This site asks a binder to cover a nonpolar strand surface without stranding the polar and charged groups around it. A side chain that suits the middle of the patch can be wrong a few ångströms away, where lysines, arginines and a few acids take over.

The target is the formiminotransferase C-terminal subdomain domain-containing protein from Candidatus Bathyarchaeota archaeon. The binder is a 64-residue minibinder that meets it mainly through two helices.

Target sequence: MINFNVNLGTTSLRVARKVAKALHSEKGGLSGVKAIGVYMPREGQVQVGMVISDPEKTPLYRVMELVRLEARRYGVPVIGAEFCGPVPLKALVELVRYYLQVEGFTEDDILEVALAKAMGRWPF

Starting binder sequence: MKDPEEQYIDLQEKLKELQKDILSSDLSFKEKVEKLLEETSKINKAKEDAFDQQFRLDDLFGDD

Backbone model:
């Protein structure tokens, strides 16, 4: 389960709520995604807050690209994102495979993982 | 009670603090893993409840 938040370049809460609705699984969005649209007073911008219950079924790249697509309908850019809480390494590996098009990339290609496994110190 | 947006903001801050506190604690590796998974699950359920509340209000009053 991943907490992933995307900041939009607008002050319109309506836009954030429309994008959140489009992502939300119960509103025809992505499986295992729940979303909220909020205005962030300190930052002076809106955020689409998301909980992704099964990041292996619904990978982060699919979530991000749908947010971009839906925000584009209103002429609104994505201006940043954040994770809140822990993120499984496998979910990050999928970003490399997708965005860099390295289809054979796995956790074992990560230097620190490969070394820990070779030394018998990989506890997962 | 707080509206769902305020609950969301508060829960995000709580999760960041919780993660920092657990990882910097004197707990064993196994205890840190178990506690992190348990406590983040509680916060995530509370976040999902707040998200559901926002949609319920939207359904009753429409978009505005």
């Amino acid at each position: 389960m991943i907490n992933f938040n995307v900041n939009l370049g607008t002050t319109s809460l309506r836009v954030a709520r429309k994008v959140a609705k489009a992502l939300h699984s119960e509103k025809g969005g992505l499986s295992g995604v729940k979303a909220i649209g909020v205005y962030m007073p300190r930052e002076g911008q809106v955020q689409v807050g998301m909980v992704i219950s099964d990041p292996e079924k619904t990978p982060l790249y699919r979530v991000m690209e749908l947010v971009r697509l839906e925000a584009r309908r209103y002429g609104v850019p994505v201006i940043g994102a954040e994770f809140c809480g822990p993120v499984p390494l496998k979910a990050l590996v999928e970003l490399v495979r997708y965005y860099l098009q390295v289809e054979g990339f796995t956790e074992d290609d990560i230097l620190e993982v490969a070394l820990a496994k070779a030394m018998g110190r990989w506890p997962f | 009670m707080k509206d769902p947006e305020e609950q969301y903001i508060d829960l995000q801050e709580k999760l960041k603090e919780l993660q920092k506190d657990i990882l910097s604690s004197d707990l064993s590796f196994k205890e840190k893993v178990e506690k992190l998974l348990e406590e983040t699950s509680k916060i995530n359920k509370a976040k999902e409840d707040a998200f559901d509340q926002q949609f319920r209000l939207d359904d009753l009053f429409g978009d505005d």

On the target, A35, I36, V38, M50 and V51 supply much of the nonpolar strand surface. N3, N5 and Q47 add polar groups to it. R17, K18, K21, K27 and K34 make the surroundings strongly basic, with E26 and E82 as acidic exceptions. C84, G85 and P86 lie along another edge, and P123 and F124 form a separate nonpolar contact point.

In the binder, helix 1 brings Y8, Q12 and L15 to the strands, while helix 2 brings F51, D52, Q54 and F55. Both the structures and the verdicts below are computed: a variant counts as a better or worse binder according to interface scores on predicted complexes, not a laboratory measurement. The starting design is the first reference.

## Y8F/F51K/F55H

This variant changes three contact residues. On helix 1, Y8 hydrogen-bonds to target N5 and Q47 and lies against I36, V38 and G49. On helix 2, F51 covers K34, A35, I36, G49, M50 and V51, while F55 rests on K21, H24 and K27. The substitutions remove a hydroxyl, replace a nonpolar ring with a positive charge, and exchange a phenyl ring for an imidazole.

By the score the variant is far inferior, and the reference stays. The model does not settle on a reliable placement, so there are no new contacts to interpret. A lysine at 51 probably suits neither the nonpolar strands nor nearby K34, but the three effects cannot be separated.

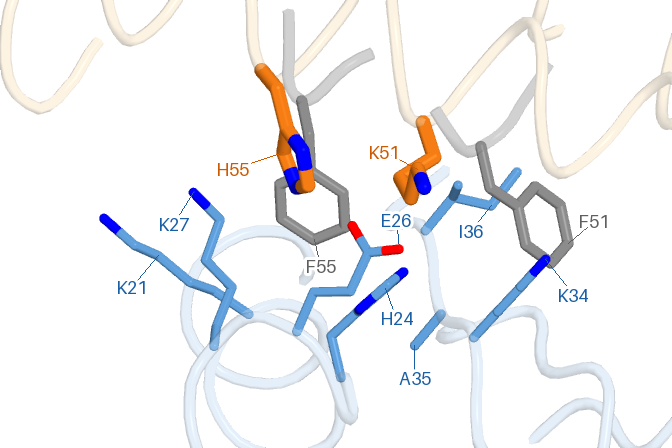
Close-up of F51K and F55H, with old side chains gray, new ones orange and target residues K21, H24, E26, K27, K34, A35 and I36 blue. Here and below, any dashes link polar atoms that lie close in one sampled model; some don't hold up in repeat predictions, and the text doesn't count them.

## Y8W

Here Y8 changes alone. The substitution keeps an aromatic side chain against I36, V38 and G49 but makes it larger and removes the tyrosine hydroxyl, which takes part in the polar contacts with N5 and Q47.

Predicted binding is reduced, and the reference is retained. W8 still covers I36, V38 and G49 and also reaches M50 and V51, but both hydrogen bonds disappear. Elsewhere, T40 loses P86, K47 loses V51 and F51 loses G49. The extra nonpolar contact probably does not repay the lost polar pairing.

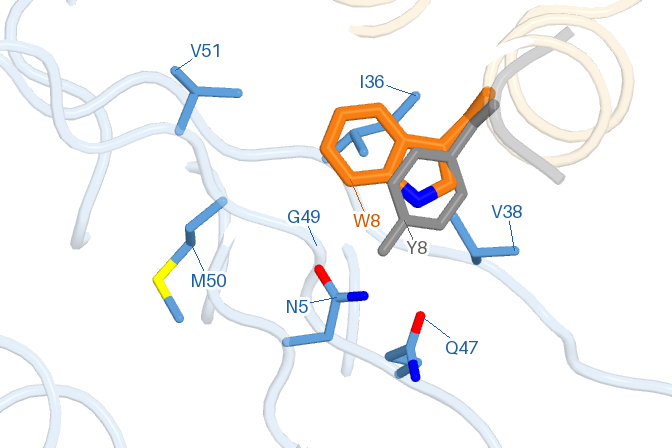
Close-up of Y8W beside target residues N5, I36, V38, Q47, G49, M50 and V51.

## Q19M/L36M/F55Y

Q19, on helix 1, lies against G85. L36, on helix 2, has no lasting target contact. F55 sits over K21, H24 and K27. Two positions become methionine, and F55 gains a hydroxyl.

Predicted binding is essentially unchanged, so the reference is not replaced. M19 now meets P86 instead of G85, and M36 only grazes P86. Y55 keeps its earlier contacts and adds a hydrogen bond to the backbone of A35. Meanwhile F51 loses G49 and M50, and Q54 loses R17. These gains and losses may offset one another.

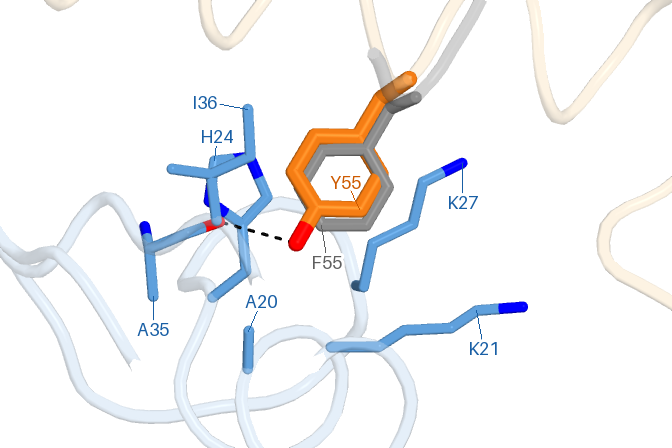
Close-up of F55Y with target residues A20, K21, H24, K27, A35 and I36.

## K16R

K16 is on helix 1, where it lies against C84. The substitution keeps the positive charge but replaces the amine with a guanidinium group.

The variant is superior by the score and becomes the new reference. R16 keeps C84 and forms a salt bridge with E82, although D63 gives up its salt bridge with K18. The likely benefit is the new charge pairing with one of the few acids in this basic region.

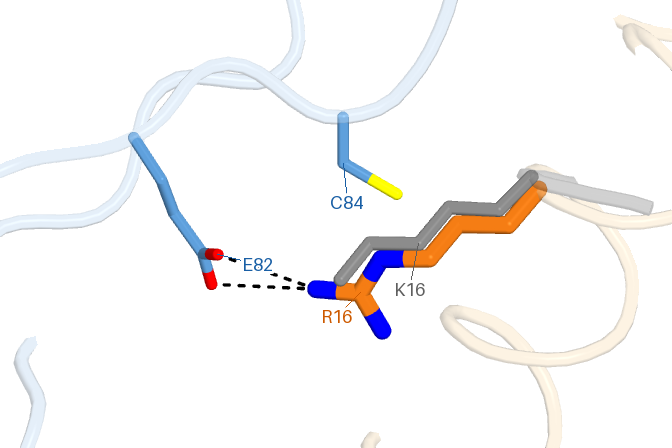
Close-up of K16R beside target residues E82 and C84.

## D63Q

D63 lies in the loop after helix 2. In the current reference it makes only a marginal contact with R17. Glutamine removes the negative charge but can still hydrogen-bond.

Predicted affinity stays about level, and the reference is unchanged. Q63 does hydrogen-bond to R17, yet this brings no clear gain. A polar contact at this position may simply carry little weight.

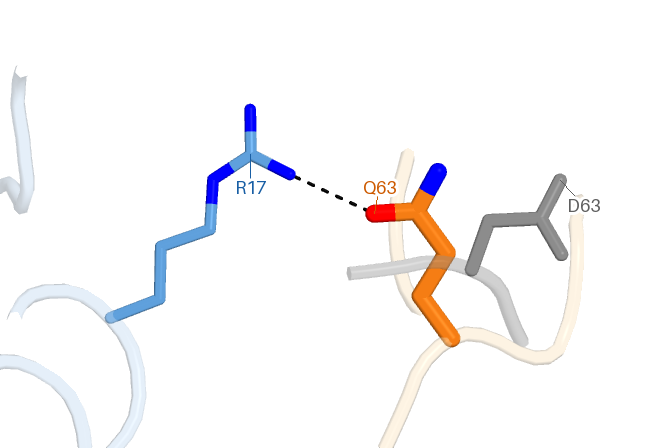
Close-up of D63Q with target residue R17.

## I9V/R16A/K47Q

I9, on helix 1, has no lasting target contact. R16 pairs with E82 and rests on C84. K47, on helix 2, hydrogen-bonds to N3 and lies against V51. The variant shortens I9, cuts R16 back to alanine and makes K47 neutral.

It is inferior by the score, so the substitutions are not kept. V9 grazes V38 and M40, A16 has only a trace of contact with C84, and Q47 is only marginally in touch with N3 and V51. Y8 gains a hydrogen bond to the backbone of M50 but loses the one to Q47. L15 loses N3 and C84, F51 gains H24, and D63 regains its salt bridge with K18. Loss of the R16–E82 pair is a plausible contributor, though the variant does not isolate it.

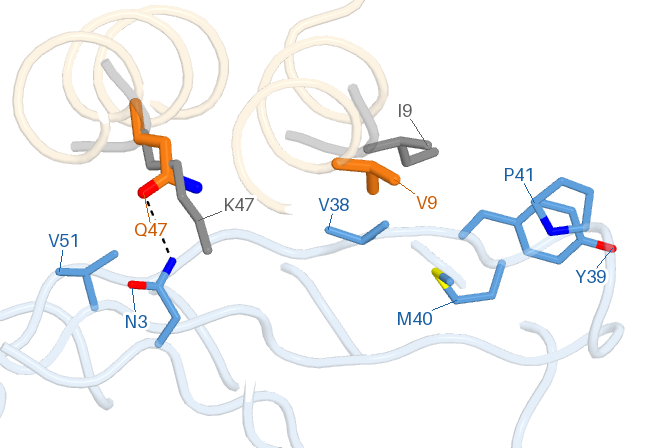
Close-up of I9V and K47Q with target residues N3, V38, Y39, M40, P41 and V51.

## D52L

D52 is on helix 2 among mixed charges. It forms a salt bridge with K34, lies against that residue and hydrogen-bonds to H24, while sitting close to the like-charged E26. Leucine removes both the favorable and the unfavorable charge interactions.

Predicted affinity falls, and D52 remains in the reference. L52 only skims E26. Y8 also loses its hydrogen bond to Q47, K47 loses V51 and E48 loses K34. Relief from E26 probably does not make up for losing the polar partners H24 and K34.

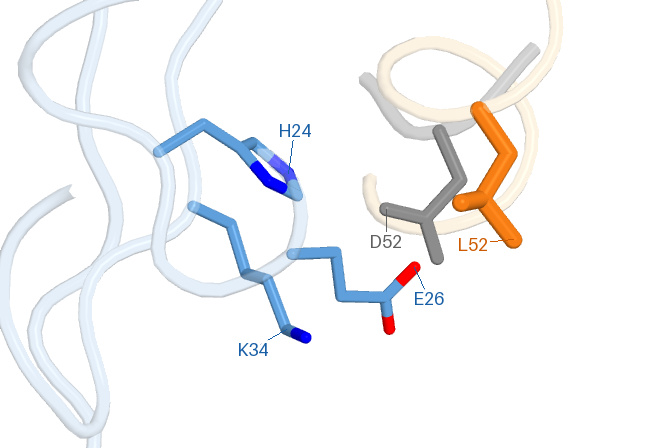
Close-up of D52L with target residues H24, E26 and K34.

## D58L

D58 is near the end of helix 2 and has only a slight contact with R17. Here, too, an acid becomes leucine, beside a basic target residue.

Predicted binding is improved, and L58 enters the reference. It lies against R17, while Q54 loses its own contact there. Leucine may make better use of the nonpolar part of the arginine side chain, but so small a change in contacts does not fully explain the gain.

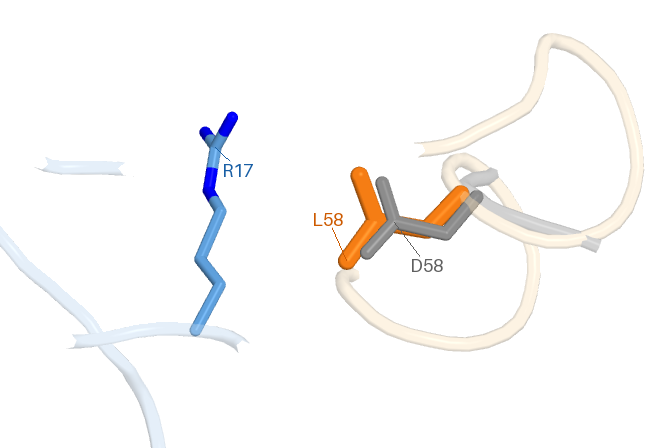
Close-up of D58L beside target residue R17.

## D52F

This variant returns to D52, which still bridges to K34, hydrogen-bonds to H24 and sits near E26. Phenylalanine is larger than leucine and equally unable to replace the acid's charge.

The variant is far inferior by the score, leaving the reference in place. F52 finds no stable target contact. Q12 gains a hydrogen bond to N5 and Q54 recovers R17, but Y8 loses Q47, Q19 loses P86 and K47 loses V51. The lost acidic interactions again offer a likely reason, with the bulk of the ring giving no visible compensation.

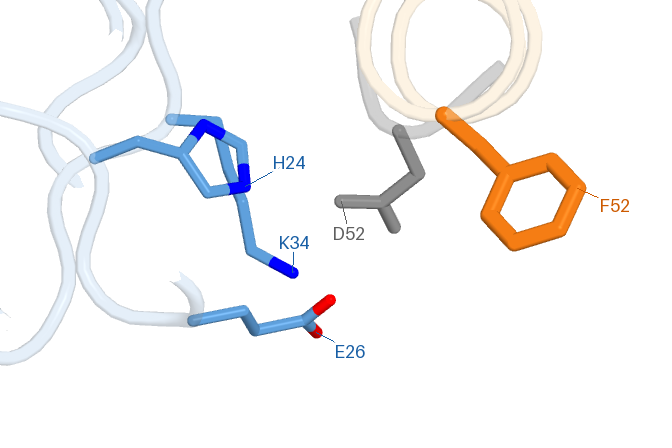
Close-up of D52F with target residues H24, E26 and K34.

## D63Q beside L58

The loop substitution is tried again, now on the reference that carries R16 and L58. In this model D63 lies near K18 but has little contact with it.

Once more, predicted binding is unchanged and the reference stands. Q63 has no stable target contact. Since the aspartate was hardly engaged, its replacement probably costs little.

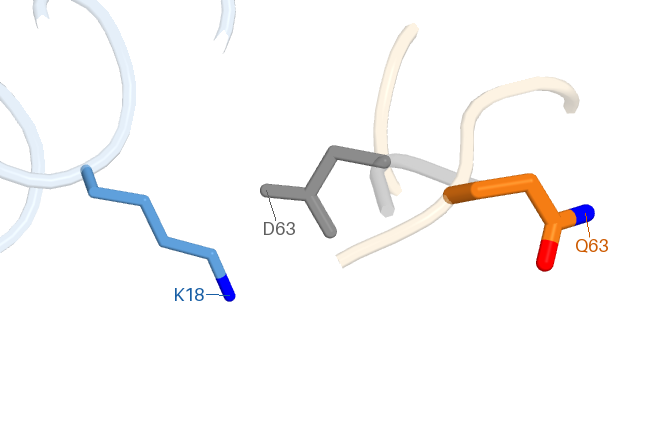
Close-up of D63Q with target residue K18.

## P4W

P4 is near the start of helix 1 and just reaches I36. Tryptophan offers a much larger aromatic surface.

Predicted affinity falls sharply, so P4 stays. W4 does cover R17 and I36, I9 gains M40 and Q12 gains a hydrogen bond to N5. In exchange, E48 loses V51, and D52 loses its hydrogen bond to H24 and its packing against K34. The added bulk may disturb the fit elsewhere, which would explain why more local contact does not help.

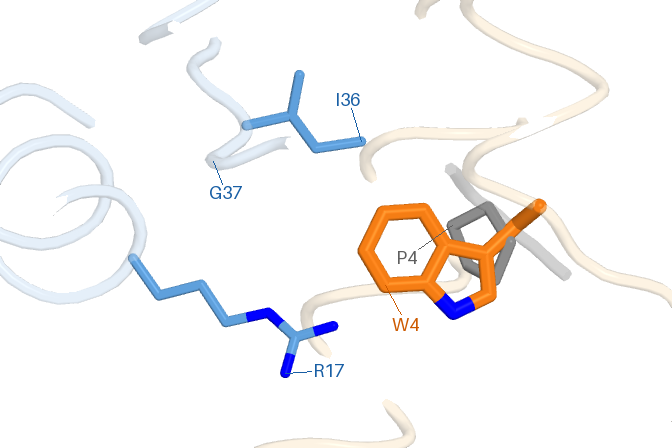
Close-up of P4W with target residues R17, I36 and G37.

## E5A/Q12M/K47H

E5 lies against V38 on helix 1 and its side chain hydrogen-bonds to the backbone of Y39. Q12, on the same helix, rests on C84. K47, on helix 2, hydrogen-bonds to N3 and touches V51. The variant shortens the first side chain, makes the second nonpolar and gives the third a ring.

It is far inferior by the score and is not carried forward. A5 keeps V38 but loses the Y39 hydrogen bond. M12 still meets C84, and H47 preserves both of K47's interactions. V33 gains F124, while Q19 loses P86. The missing hydrogen bond at position 5 may contribute, but these contacts do not account for so large a drop.

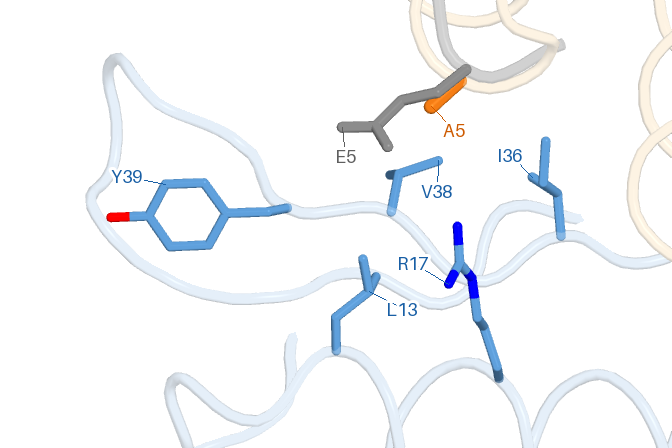
Close-up of E5A with target residues L13, R17, I36, V38 and Y39.

## L15Y/F51T/F55Q

L15, on helix 1, touches N3, C84 and G85. On helix 2, F51 spans K34, A35, I36, G49, M50 and V51, and F55 rests on A20, K21, H24 and K27. One leucine becomes aromatic, while both phenylalanines become smaller or more polar residues.

Predicted binding is greatly reduced, and the reference persists. Y15 keeps C84 and G85 and hydrogen-bonds to the G85 backbone, but loses N3. T51 loses G49, M50 and V51, and Q55 loses A20 and K21. Q12 gains hydrogen bonds to N5 and E82 and I9 gains M40, while Y8 loses I36 and G49 and R16 loses its E82 salt bridge. Reduced nonpolar coverage at 51 and 55 is a likely factor, with no single substitution isolated.

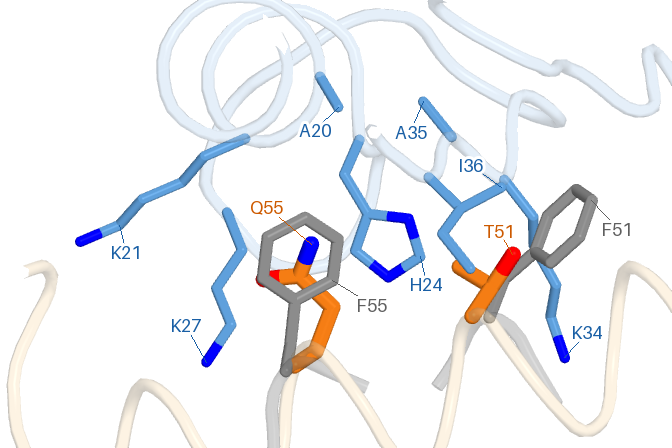
Close-up of F51T and F55Q with target residues A20, K21, H24, K27, K34, A35 and I36.

## D63T

D63 is still a loop residue with only slight contact to K18. Threonine is smaller and uncharged.

The score places this variant level with the reference, which is kept. T63 has no stable target contact. As the original interaction was weak, losing it probably matters little.

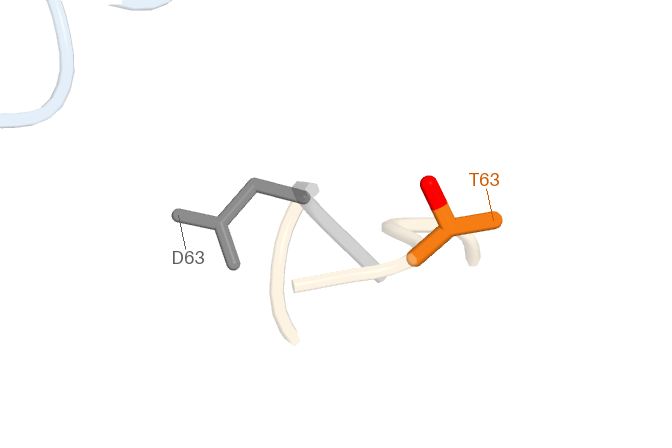
Close-up of D63T, with the old binder laid onto the new pose and no target residue close enough to be drawn.

## L15I/R16Q/D52T

L15 contacts N3, C84 and G85, and its neighbor R16 pairs with E82 and rests on C84. On helix 2, D52 interacts with H24 and K34 near E26. The variant changes the shape of the first side chain and removes the charge from the other two.

It is far inferior by the score, and none of its substitutions is adopted. I15 keeps C84 and G85 but not N3. Q16 keeps C84 without the E82 salt bridge, and T52 has only faint contact with H24, E26 and K34. Q12 gains a hydrogen bond to N5 and V33 gains F124, while Q19 loses P86. Losing two charge pairs together probably hurts, though their shares remain unknown.

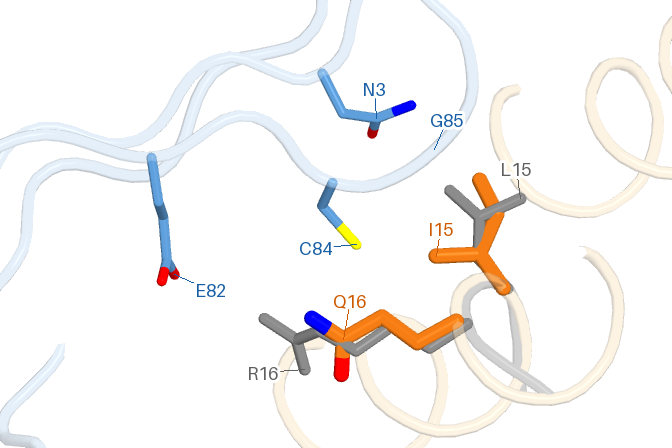
Close-up of L15I and R16Q with target residues N3, E82, C84 and G85.

## E5Q/I9F/F55H

E5 rests on V38 and its side chain hydrogen-bonds to the backbone of Y39. I9, also on helix 1, has no lasting target contact. F55, on helix 2, covers A20, K21, H24 and K27. The variant removes an acid's charge, introduces an aromatic ring at 9 and makes the ring at 55 more polar.

The variant is superior by the score, and all three substitutions join the reference. Q5 preserves both earlier interactions. F9 now covers V38 and M40. H55 keeps the contacts of F55 and adds hydrogen bonds to H24 and the backbone of A35. Added nonpolar and polar contacts may both help, but the gain belongs to the set.

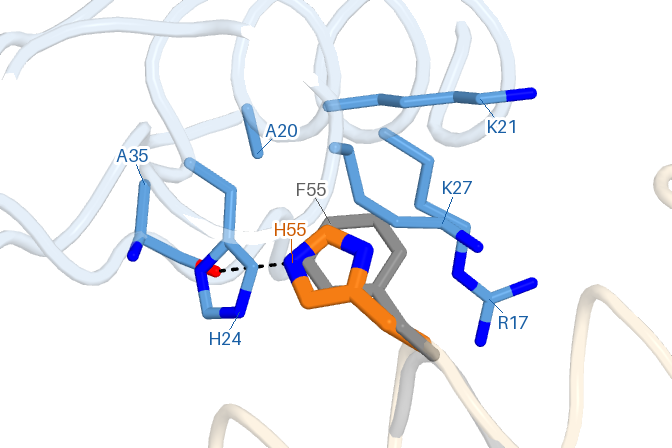
Close-up of F55H with target residues R17, A20, K21, H24, K27 and A35.

## F29A/E48M/F51M

All three positions are on helix 2. F29 meets P123 and F124, E48 touches K34 and V51, and F51 covers K34, A35, I36, G49, M50 and V51. The substitutions remove one ring, replace an acid with methionine and exchange a second ring for a flexible nonpolar chain.

Predicted affinity falls, so the reference is kept. A29 has no stable target contact. M48 retains K34 and V51 and adds M1, while M51 loses only G49 from its former set. H55 also loses A20. The loss of aromatic surface is a reasonable suspect, but this variant cannot divide the effect between positions 29 and 51.

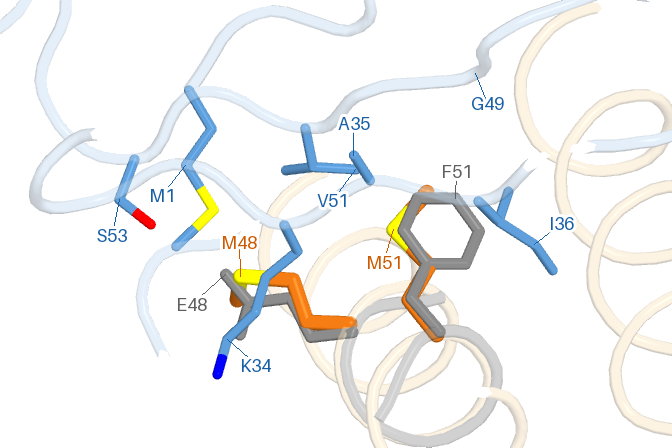
Close-up of E48M and F51M with target residues M1, K34, A35, I36, G49, V51 and S53.

## F51M

Now F51 changes alone. In the reference its ring covers K34, A35, I36, G49, M50 and V51. Methionine is also nonpolar, but flexible and without a ring.

The variant is inferior by the score, and F51 stays. M51 keeps every listed contact except G49. Y8 loses its hydrogen bond to Q47, F9 loses M40 and L15 loses N3. The aromatic ring probably fills this site better than methionine does.

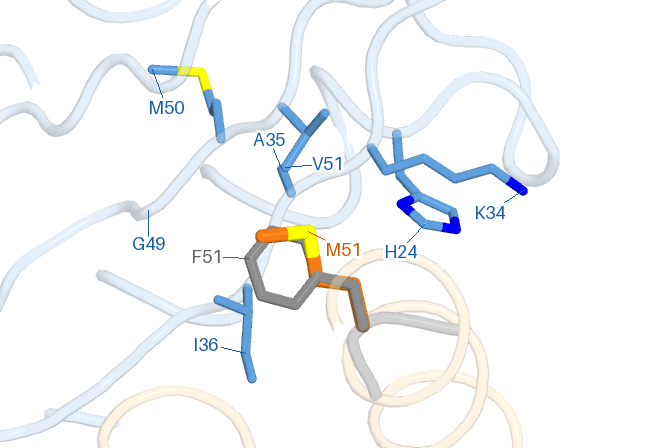
Close-up of F51M with target residues H24, K34, A35, I36, G49, M50 and V51.

## The resulting design

The best design overall is the reference carrying K16R, D58L, E5Q, I9F and F55H. Its predicted binding is far better than that of the starting design, with a confidently modelled interface. Whether it binds in reality is unknown.

Final binder sequence: MKDPQEQYFDLQEKLRELQKDILSSDLSFKEKVEKLLEETSKINKAKEDAFDQQHRLLDLFGDD

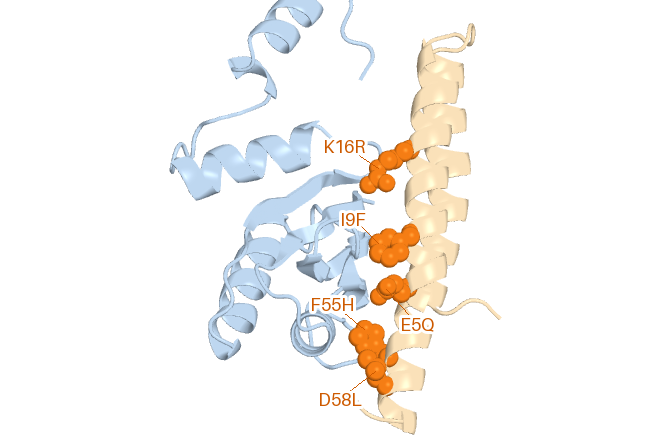
The whole final complex, with the target pale blue, the binder pale orange and the side chains that differ from the start shown as orange spheres.

## What this target wants from a binder

The predictions favor an aromatic center with selective polar contacts. At position 8, tyrosine is preferred to tryptophan: it covers I36 and V38 while hydrogen-bonding to N5 and Q47. At 51, phenylalanine suits the strand patch. Methionine alone is worse, and lysine and threonine appear only in combinations that fall far behind.

Charge needs equally close placement. Arginine at 16 can pair with E82 and improves on lysine by itself; alanine and glutamine there occur only in losing combinations. Aspartate at 52 is worth keeping for H24 and K34, despite nearby E26. Leucine and phenylalanine each do worse there on their own, and threonine appears in a losing set. Yet an acid is not needed beside every basic residue: at 58, leucine against R17 is favored over aspartate.

Other preferences are less certain. Glutamine at 5, phenylalanine at 9 and histidine at 55 improve the prediction together, so none has proven value alone. Histidine at 55 also appears in the failed first combination, so its benefit may depend on its companions. Leucine at 15 and lysine at 47 are sensible to retain, but their replacements were tested only in groups. The same holds for phenylalanine at 29, whose loss was tested only alongside other changes.

The predictions advise against tryptophan at 4, where extra contact comes with a much poorer score. Position 63 is permissive: glutamine and threonine both leave the prediction about level. Effort is better spent on the aromatic center and the well-placed charges than on that loop.